The target is HicB from an unclassified Smithella.

Target sequence: MKKDMMEYKGYFGSAHYSDDDQVFFGKLEYISDLVSYEGVDVKSLQKAFKESVDDYLTACEKTGKDPEKPFKGTFNIRIDPDLHKKLVETATDQGITLNAYIKDVLRQAVISDHV

Starting antibody Fv, numbered sequentially along each chain: VH: QVQLPESGPRLVKPSETLSLTCSVSGEPIMLSVDYWTWIRQHPGKGLEWIGNIKRTGSTSYSPSLKTRLTISIDTSKNQFYLRLNSATAADTAVYYCARDHRDVSDRSYQYVGMDVWGQGTTVTVSS VL: DIVMTQSPLSLPVTPGEPASISCRSSQSLVASSGTNRLDWYLQKPGQSPQLLIYLASNRASGVPDRFSGSGSGTYFTLKISRVEAEDVGVYYCMQSTQYPHTFGQGTKVEIK

Predicted complex (target, then binder):
Amino acid sequence: MKKDMMEYKGYFGSAHYSDDDQVFFGKLEYISDLVSYEGVDVKSLQKAFKESVDDYLTACEKTGKDPEKPFKGTFNIRIDPDLHKKLVETATDQGITLNAYIKDVLRQAVISDHV
Amino acid sequence: QVQLPESGPRLVKPSETLSLTCSVSGEPIMLSVDYWTWIRQHPGKGLEWIGNIKRTGSTSYSPSLKTRLTISIDTSKNQFYLRLNSATAADTAVYYCARDHRDVSDRSYQYVGMDVWGQGTTVTVSS
Amino acid sequence: DIVMTQSPLSLPVTPGEPASISCRSSQSLVASSGTNRLDWYLQKPGQSPQLLIYLASNRASGVPDRFSGSGSGTYFTLKISRVEAEDVGVYYCMQSTQYPHTFGQGTKVEIK
């Protein structure tokens, strides 16, 4: 996750600059829906970002669409069959679900970078 | 898909205000960085850029019309408006609204231009 | 104001033949990014204008590849490699490098 993103109501927003149009701009990141905003300075860009999040949620409500959320905690991966089998066997040997075992492994991999 | 129907009175008396509405469908103005644009075309003539507005209310106007011109926006209604005061016969034209598009999906402010136009509405200024 | 001058103003064509329209600007159209904010529009009879080419050379979505644009600075060209009957109408160049945005006079393309 980038350190310099704006954050509001669980959404993340990027910030970039366009010299041709003399504007700072960005979009909501980590979702597939396109929600964009712009400003002429830091304060107006931050305001536009927050308004865009609120407007996105309002637009979803009016159309009956569930708004996308970043980082739902669910994602798909494709792995080799031999690795898949080994993960299942290892989880079974430990008496836990495959999902629980994978969560532990991924947590250790991420946390180990800080210790 | 994005559509931009124009609406408003088709006959305007001289000295009165010409008022038009562009209703935007298929794209929420409040989620977009696009420029919302008015263009007109006099009978038998070419295209003339009138001005534009962004969802923030920031406007740019043609200098020849600036003193009589107001472009405004209502993001809650997904509409933007043209008001041209002190109308004369010289304001008789077909009026178009258009989306002047900037594509930000690739984390750049990619210029595209006026990629969606309304069908146009004819306004006649006559006593 | 940047003046846009098109040539020719009237262009009778034979279907299947190539066609070319030029557009000159009174000032350079190069933006700070190095792109040229010169667009081409087609207005078919009885229709609204439609975008053909943006930034001098990029075809808009759905525009056939027989249309191409080229040029930079102050001189730009729209070419149709093989004209079809549906290509009739008035072609406009437009600059959006500075306000006010300005159009050329138009080039009427018609079947002879």

Every structure and change in binding described here is a computational prediction, not an experimental observation.

## Variant 1: CDR-H3

Tighter or looser binding after heavy-chain R102S+V104I+S105F+S108V?

Result: Far looser, by prediction. In the starting design, heavy-chain Arg102 forms a salt bridge with target Asp21, Val104 rests against target Phe25 and Ser36, and the two serines only graze the surface. The larger replacements may crowd the loop, but the variant cannot be placed reliably on the target, so the cause is uncertain. The starting design stays.

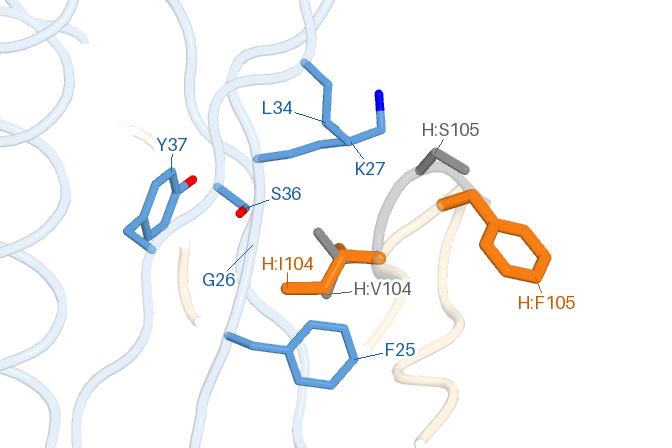
Heavy-chain V104I+S105F near target Phe25, Lys27 and Ser36, with old side chains gray, new ones orange and target residues blue. These views use one predicted model apiece and draw its polar contacts as dashes; the description keeps to bonds found in a majority of the models.

## Variant 2: Light-chain position 33

Does light-chain S33T make this antibody a weaker binder?

Result: No, predicted binding is about the same. Light-chain Ser33 hydrogen-bonds to target Asp20 through both backbone and side chain. Threonine loses the backbone bond, keeps the hydroxyl's bond and adds packing against that aspartate, apparently an even trade. Serine is retained.

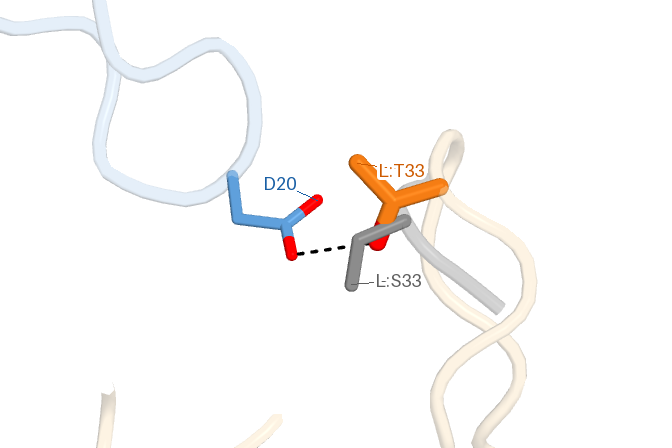
Light-chain S33T beside target Asp20.

## Variant 3: Heavy-chain position 28

Would heavy-chain P28Y hurt how the antibody sticks to HicB?

Result: No, it is actually predicted to help. Heavy-chain Pro28 has no lasting contact, while tyrosine just reaches Thr63 on a target helix. So faint a touch hardly explains the gain; removing proline's backbone constraint may also matter. This becomes the best design so far.

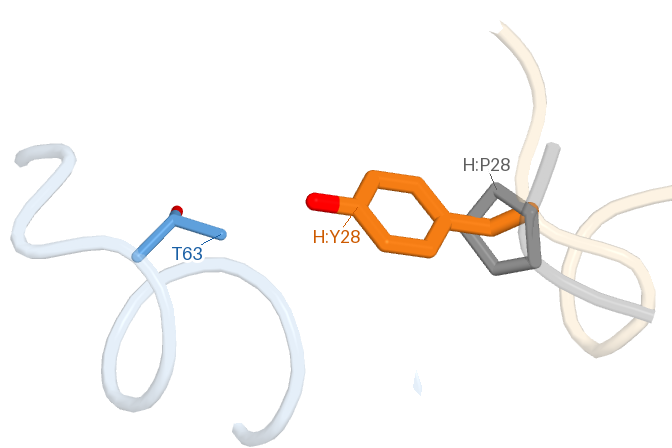
Heavy-chain P28Y beside target Thr63.

## Variant 4: CDR-H3 and CDR-L1

Does heavy-chain R107N+Y109W with light-chain S32Y+S33Y raise, lower or preserve binding?

Result: It roughly preserves predicted binding. Heavy-chain Asn107 still lies against target His16, with a hydrogen bond to target Glu29 replacing arginine's salt bridge. Heavy-chain Trp109 covers the same patch as tyrosine but bonds to target Asp21 instead of Glu38. The light-chain tyrosines lose the serines' hydrogen bonds to target Asp19 and Asp20. Gains and losses may cancel, and none of these mutations is kept.

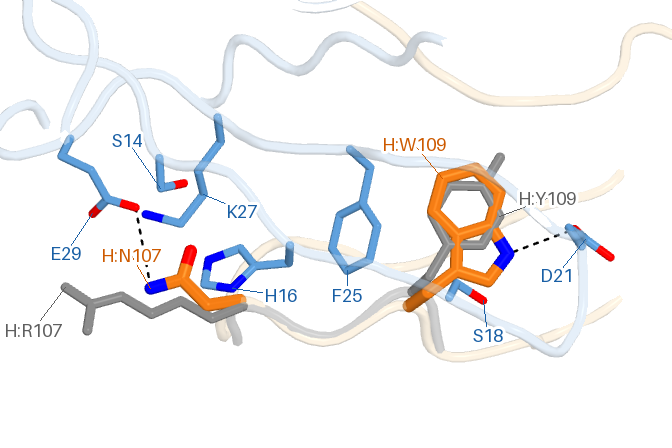
Heavy-chain R107N+Y109W with target His16, Asp21, Phe25 and Glu29.

## Variant 5: Heavy-chain position 35

Is binding tighter or looser after heavy-chain Y35R?

Result: Tighter, as modelled. Heavy-chain Tyr35 offers a hydrogen bond to target Asp21, whereas arginine forms salt bridges with target Asp21 and Glu38. A positive charge between these carboxylates probably outweighs the losses elsewhere: a backbone hydrogen bond from heavy-chain Leu31 to target Ser36, and heavy-chain Ser105's contact with target Leu34. Y35R joins the best design so far.

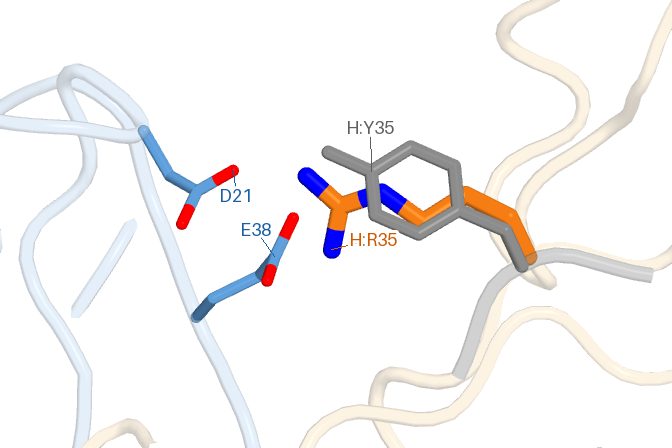
Heavy-chain Y35R with target Asp21 and Glu38.

## Variant 6: Light-chain position 37

Does light-chain R37K weaken binding to HicB?

Result: Yes, predicted binding is weaker. Lysine keeps the salt bridge to target Asp21, so charge alone does not explain the drop. Arginine's broad guanidinium group may meet the carboxylate at a better angle, and heavy-chain Ser76 also loses a backbone hydrogen bond to target Lys62. Arginine stays.

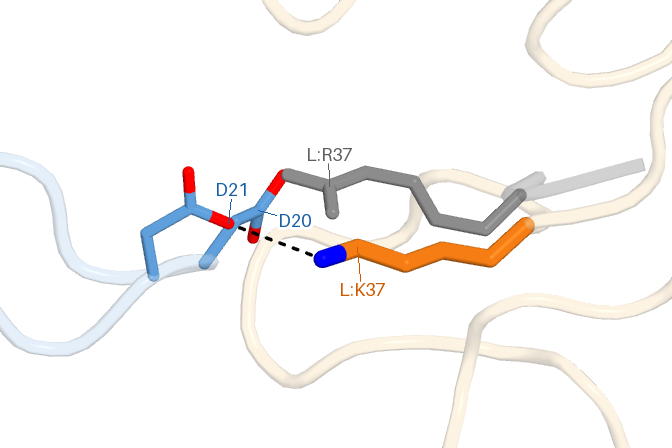
Light-chain R37K near target Asp20 and Asp21.

## Variant 7: CDR-H1 and CDR-H3

Would heavy-chain R35Y+R102Y+D106G+R107S hurt the antibody's hold?

Result: Yes, it is predicted to hurt. Heavy-chain position 35 loses its salt bridges to target Asp21 and Glu38, and Tyr102 meets target Asp21 with a hydrogen bond and packing instead of a charge. Heavy-chain Gly106 removes a negative charge near target Glu29, while Ser107 still touches target His16. Undoing Y35R probably contributes, since that mutation helps on its own. The variant is set aside.

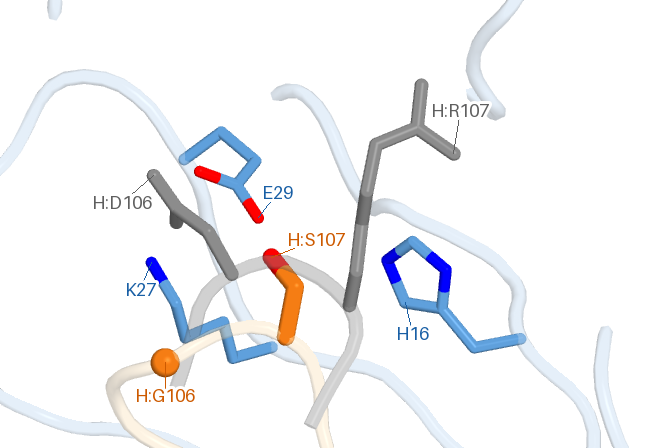
Heavy-chain D106G+R107S with target His16, Lys27 and Glu29.

## Variant 8: CDR-H1 and CDR-H3

Is binding raised, lowered or preserved by heavy-chain Y28S+V33G+D106A+S108E?

Result: Lowered sharply, in the prediction. Heavy-chain Val33 lies across target Ser36, Tyr37 and Glu38; glycine retains only a backbone hydrogen bond to that serine. Heavy-chain Tyr28, by now resting on target Ala59, loses that contact as serine, and neither Ala106 nor Glu108 engages HicB. Heavy-chain Met30 and Val104 also lose some packing. Reduced surface contact plausibly outweighs new polar bonds elsewhere, though no single mutation can be blamed. Nothing is carried forward.

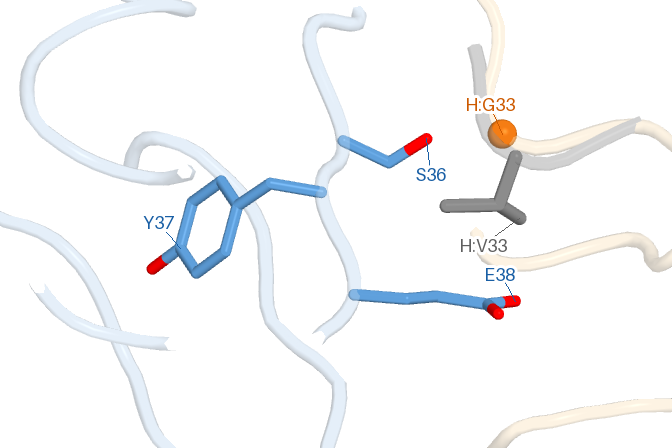
Heavy-chain V33G against target Ser36, Tyr37 and Glu38.

## Variant 9: All three heavy-chain CDRs

Tighter or looser after heavy-chain M30A+S60N+R107P+Y109L?

Result: Tighter, as computed. Heavy-chain Ala30 keeps methionine's contact with target Asp55 but not Ala59, position 60 stays clear of HicB, and Pro107 takes arginine's place against target His16. Heavy-chain Leu109 makes no stable contact here, giving up tyrosine's broad packing and its hydrogen bond to target Glu38. Heavy-chain Leu31 regains its lost bond to target Ser36, but the contacts do not really explain the improvement. All four mutations enter the best design so far.

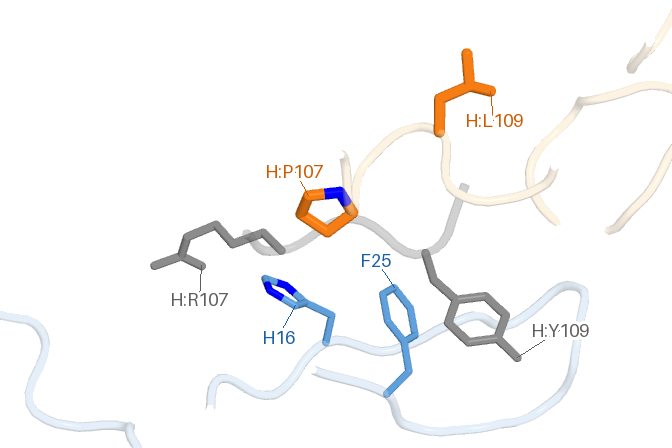
Heavy-chain R107P+Y109L near target His16 and Phe25, with the old binder laid onto the new pose.

## Variant 10: Heavy-chain position 107

Does heavy-chain P107R make a weaker binder?

Result: No, modelled binding is essentially unchanged. Both residues lean on target His16, and a new salt bridge between heavy-chain Arg55 and target Asp55 brings no clear benefit. This reversal suggests that the previous gain does not depend on proline, which nevertheless stays.

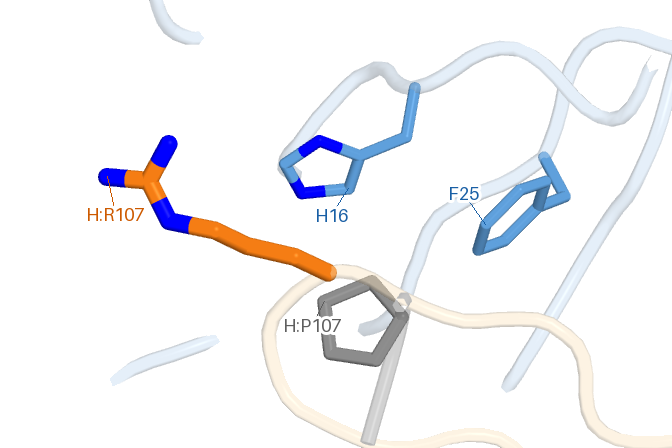
Heavy-chain P107R near target His16 and Phe25.

## Variant 11: All three heavy-chain CDRs

Would heavy-chain S32G+R55K+D103E hurt binding?

Result: No, it is expected to help. Heavy-chain Gly32 skims target Ser36 as serine does, and position 103 has no persistent contact either way. Heavy-chain Lys55 keeps the hydrogen bond to the backbone of target Ser36 but drops arginine's contacts with target Tyr37 and Ser52. Heavy-chain Leu31 loses contacts too, so the gain is unexplained, although glycine might relieve backbone strain. All three mutations join the best design so far.

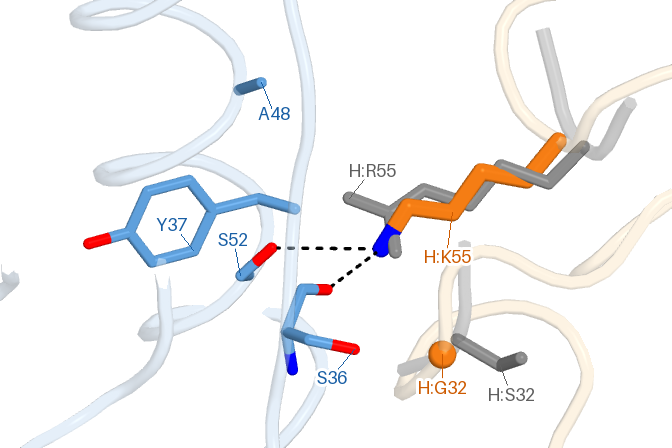
Heavy-chain S32G+R55K with target Ser36, Tyr37 and Ser52.

## Variant 12: Heavy-chain positions 30, 31 and 107

Does heavy-chain A30G+L31F+P107L raise, lower or preserve binding?

Result: It lowers predicted binding. Heavy-chain Ala30 and Leu31 both sit against Asp55 on the target helix. Glycine hardly reaches it, and phenylalanine leaves it for target Val35 and Ala59, keeping target Tyr56 and adding a bond to target Ser36. Heavy-chain Leu107 only brushes target His16 and Phe25. The new contacts may not compensate for a looser fit at the old ones. These mutations are dropped.

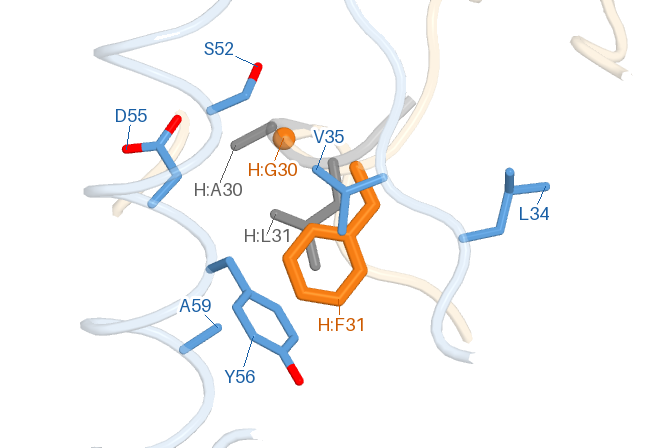
Heavy-chain A30G+L31F with target Val35, Asp55, Tyr56 and Ala59.

## Variant 13: Four larger side chains

Tighter or looser binding with heavy-chain G32K+V33I+P107Y+L109F?

Result: Looser, by prediction. Heavy-chain Lys32 reaches target Leu34, Ile33 keeps valine's packing and adds a backbone bond to target Ser36, and Tyr107 stays on target His16. Heavy-chain Leu109 has by now settled against target Ser18, Asp21 and Phe25, and phenylalanine touches the same residues. These contacts do not account for the decline; extra bulk or the loss of glycine's flexibility might. The best design so far stands.

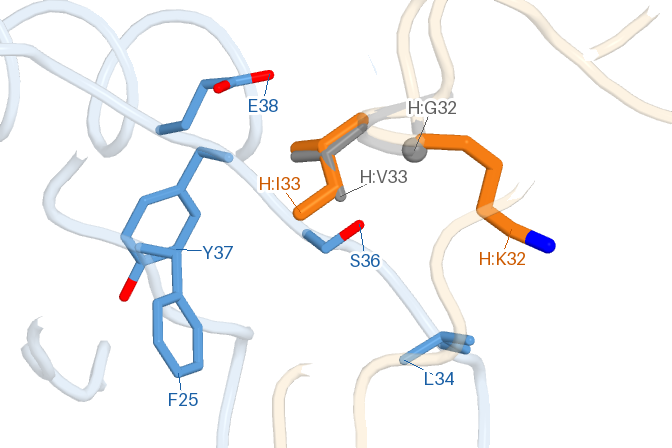
Heavy-chain G32K+V33I with target Leu34, Ser36, Tyr37 and Glu38.

## Variant 14: CDR-H2 and CDR-H3

Does heavy-chain T56N+R102M+D106G weaken binding?

Result: No, computed binding barely moves. Heavy-chain Asn56 loses threonine's faint touch on target Glu38. Heavy-chain positions 102 and 35 lose their salt bridges to target Asp21, while light-chain Arg37 gains one to target Asp20. Heavy-chain Gly106 gives up a hydrogen bond to target Ser14 and most contact with target His16, but removes a likely repulsion from target Glu29. The effects may balance, and the variant is not adopted.

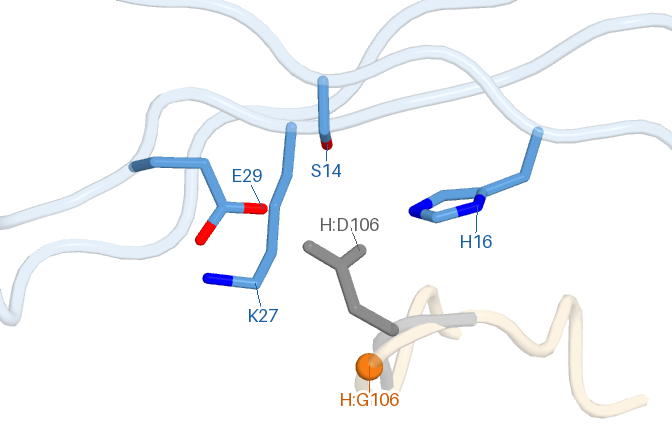
Heavy-chain D106G with target Ser14, His16 and Glu29.

## Variant 15: Heavy-chain position 114

Would heavy-chain M114L hurt how the antibody sticks?

Result: No, no real effect is predicted. Neither residue at this CDR-H3 position holds a contact with HicB, and exchanging similarly sized hydrophobic side chains probably disturbs little. Methionine remains.

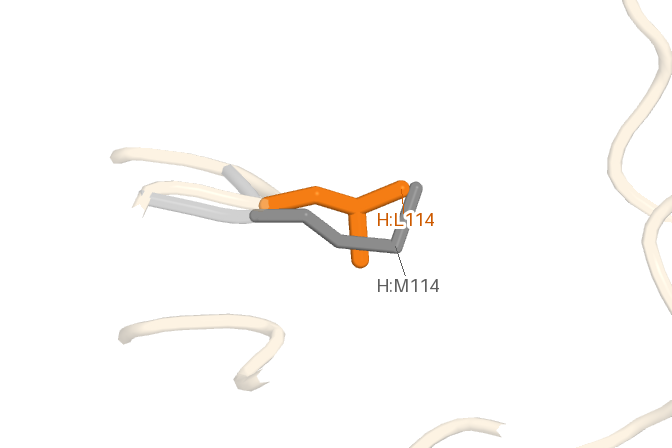
Heavy-chain M114L, with no target residue close enough to be drawn.

## Variant 16: All three heavy-chain CDRs

Is binding raised, lowered or preserved by heavy-chain L31D+V33G+K54R+R102K?

Result: Lowered greatly, as modelled. Beforehand, heavy-chain Leu31 nestles against target Asp55 and Tyr56, Val33 covers target Ser36 to Glu38, and Lys54 and Arg102 pair with target Glu38 and Asp21, respectively. The variant has no trustworthy bound arrangement, so its contacts are unknown. Aspartate could repel target Asp55, and V33G also appears in the steep decline of variant 8, but neither is tested alone. The mutations are discarded.

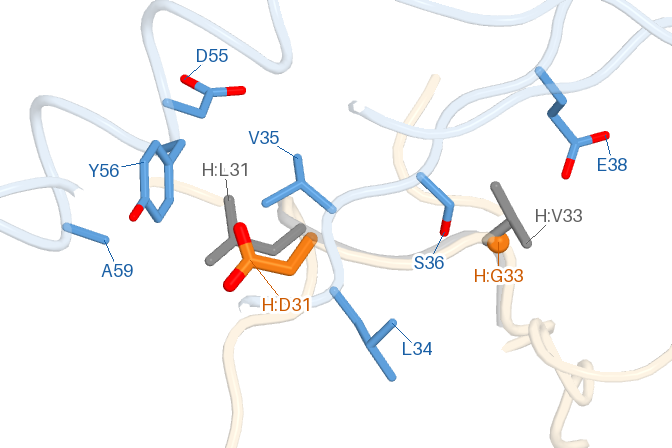
Heavy-chain L31D+V33G, laid onto the earlier design's pose, near target Ser36, Glu38, Asp55 and Tyr56.

## The final design and what HicB favors

The overall best is variant 11, predicted to bind far better than the start, with a confidently modelled interface. It carries heavy-chain P28Y+M30A+S32G+Y35R+R55K+S60N+D103E+R107P+Y109L and an unchanged light chain.

Final sequence: VH: QVQLPESGPRLVKPSETLSLTCSVSGEYIALGVDRWTWIRQHPGKGLEWIGNIKKTGSTNYSPSLKTRLTISIDTSKNQFYLRLNSATAADTAVYYCARDHREVSDPSLQYVGMDVWGQGTTVTVSS VL: DIVMTQSPLSLPVTPGEPASISCRSSQSLVASSGTNRLDWYLQKPGQSPQLLIYLASNRASGVPDRFSGSGSGTYFTLKISRVEAEDVGVYYCMQSTQYPHTFGQGTKVEIK

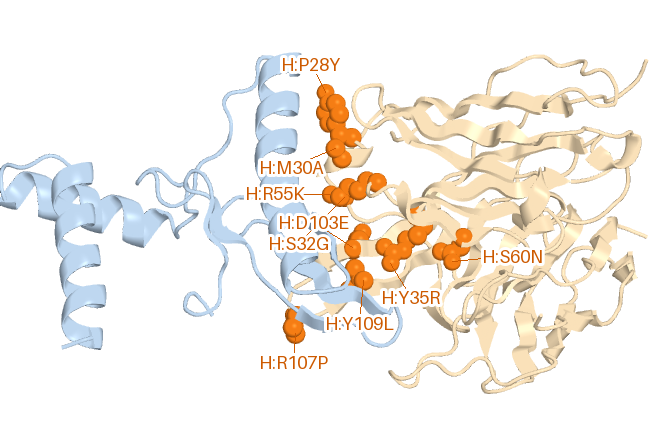
The whole final complex, with the target pale blue, the binder pale orange and side chains that differ from the start as orange spheres.

The predictions favor positive charge facing target Asp21 and Glu38, supplied by heavy-chain Arg35, Lys54 and Arg102 and light-chain Arg37. Single mutations support arginine at heavy-chain 35 and light-chain 37, whereas heavy-chain Arg102 is replaceable in at least one combination. Light-chain Ser32 and Ser33 hydrogen-bond to the target's acidic loop, though they too tolerate change.

The predictions also favor a snug fit along the target's strand and helix: tyrosine at heavy-chain 28, medium aliphatic side chains at 31 and 33, and backbone pairing between heavy-chain Leu31 and target Ser36. Small residues at heavy-chain 30 and 32, and heavy-chain Val104 and Leu109 over target Phe25, belong to the best design, but their support comes only from combined mutations. Heavy-chain 107 accepts either proline or arginine.

The changes to avoid, by these predictions, are removing the charge at heavy-chain 35, substituting lysine at light-chain 37, and combinations that strip away CDR-H1 packing or add bulk around heavy-chain positions 31 to 33 or 104 and 105.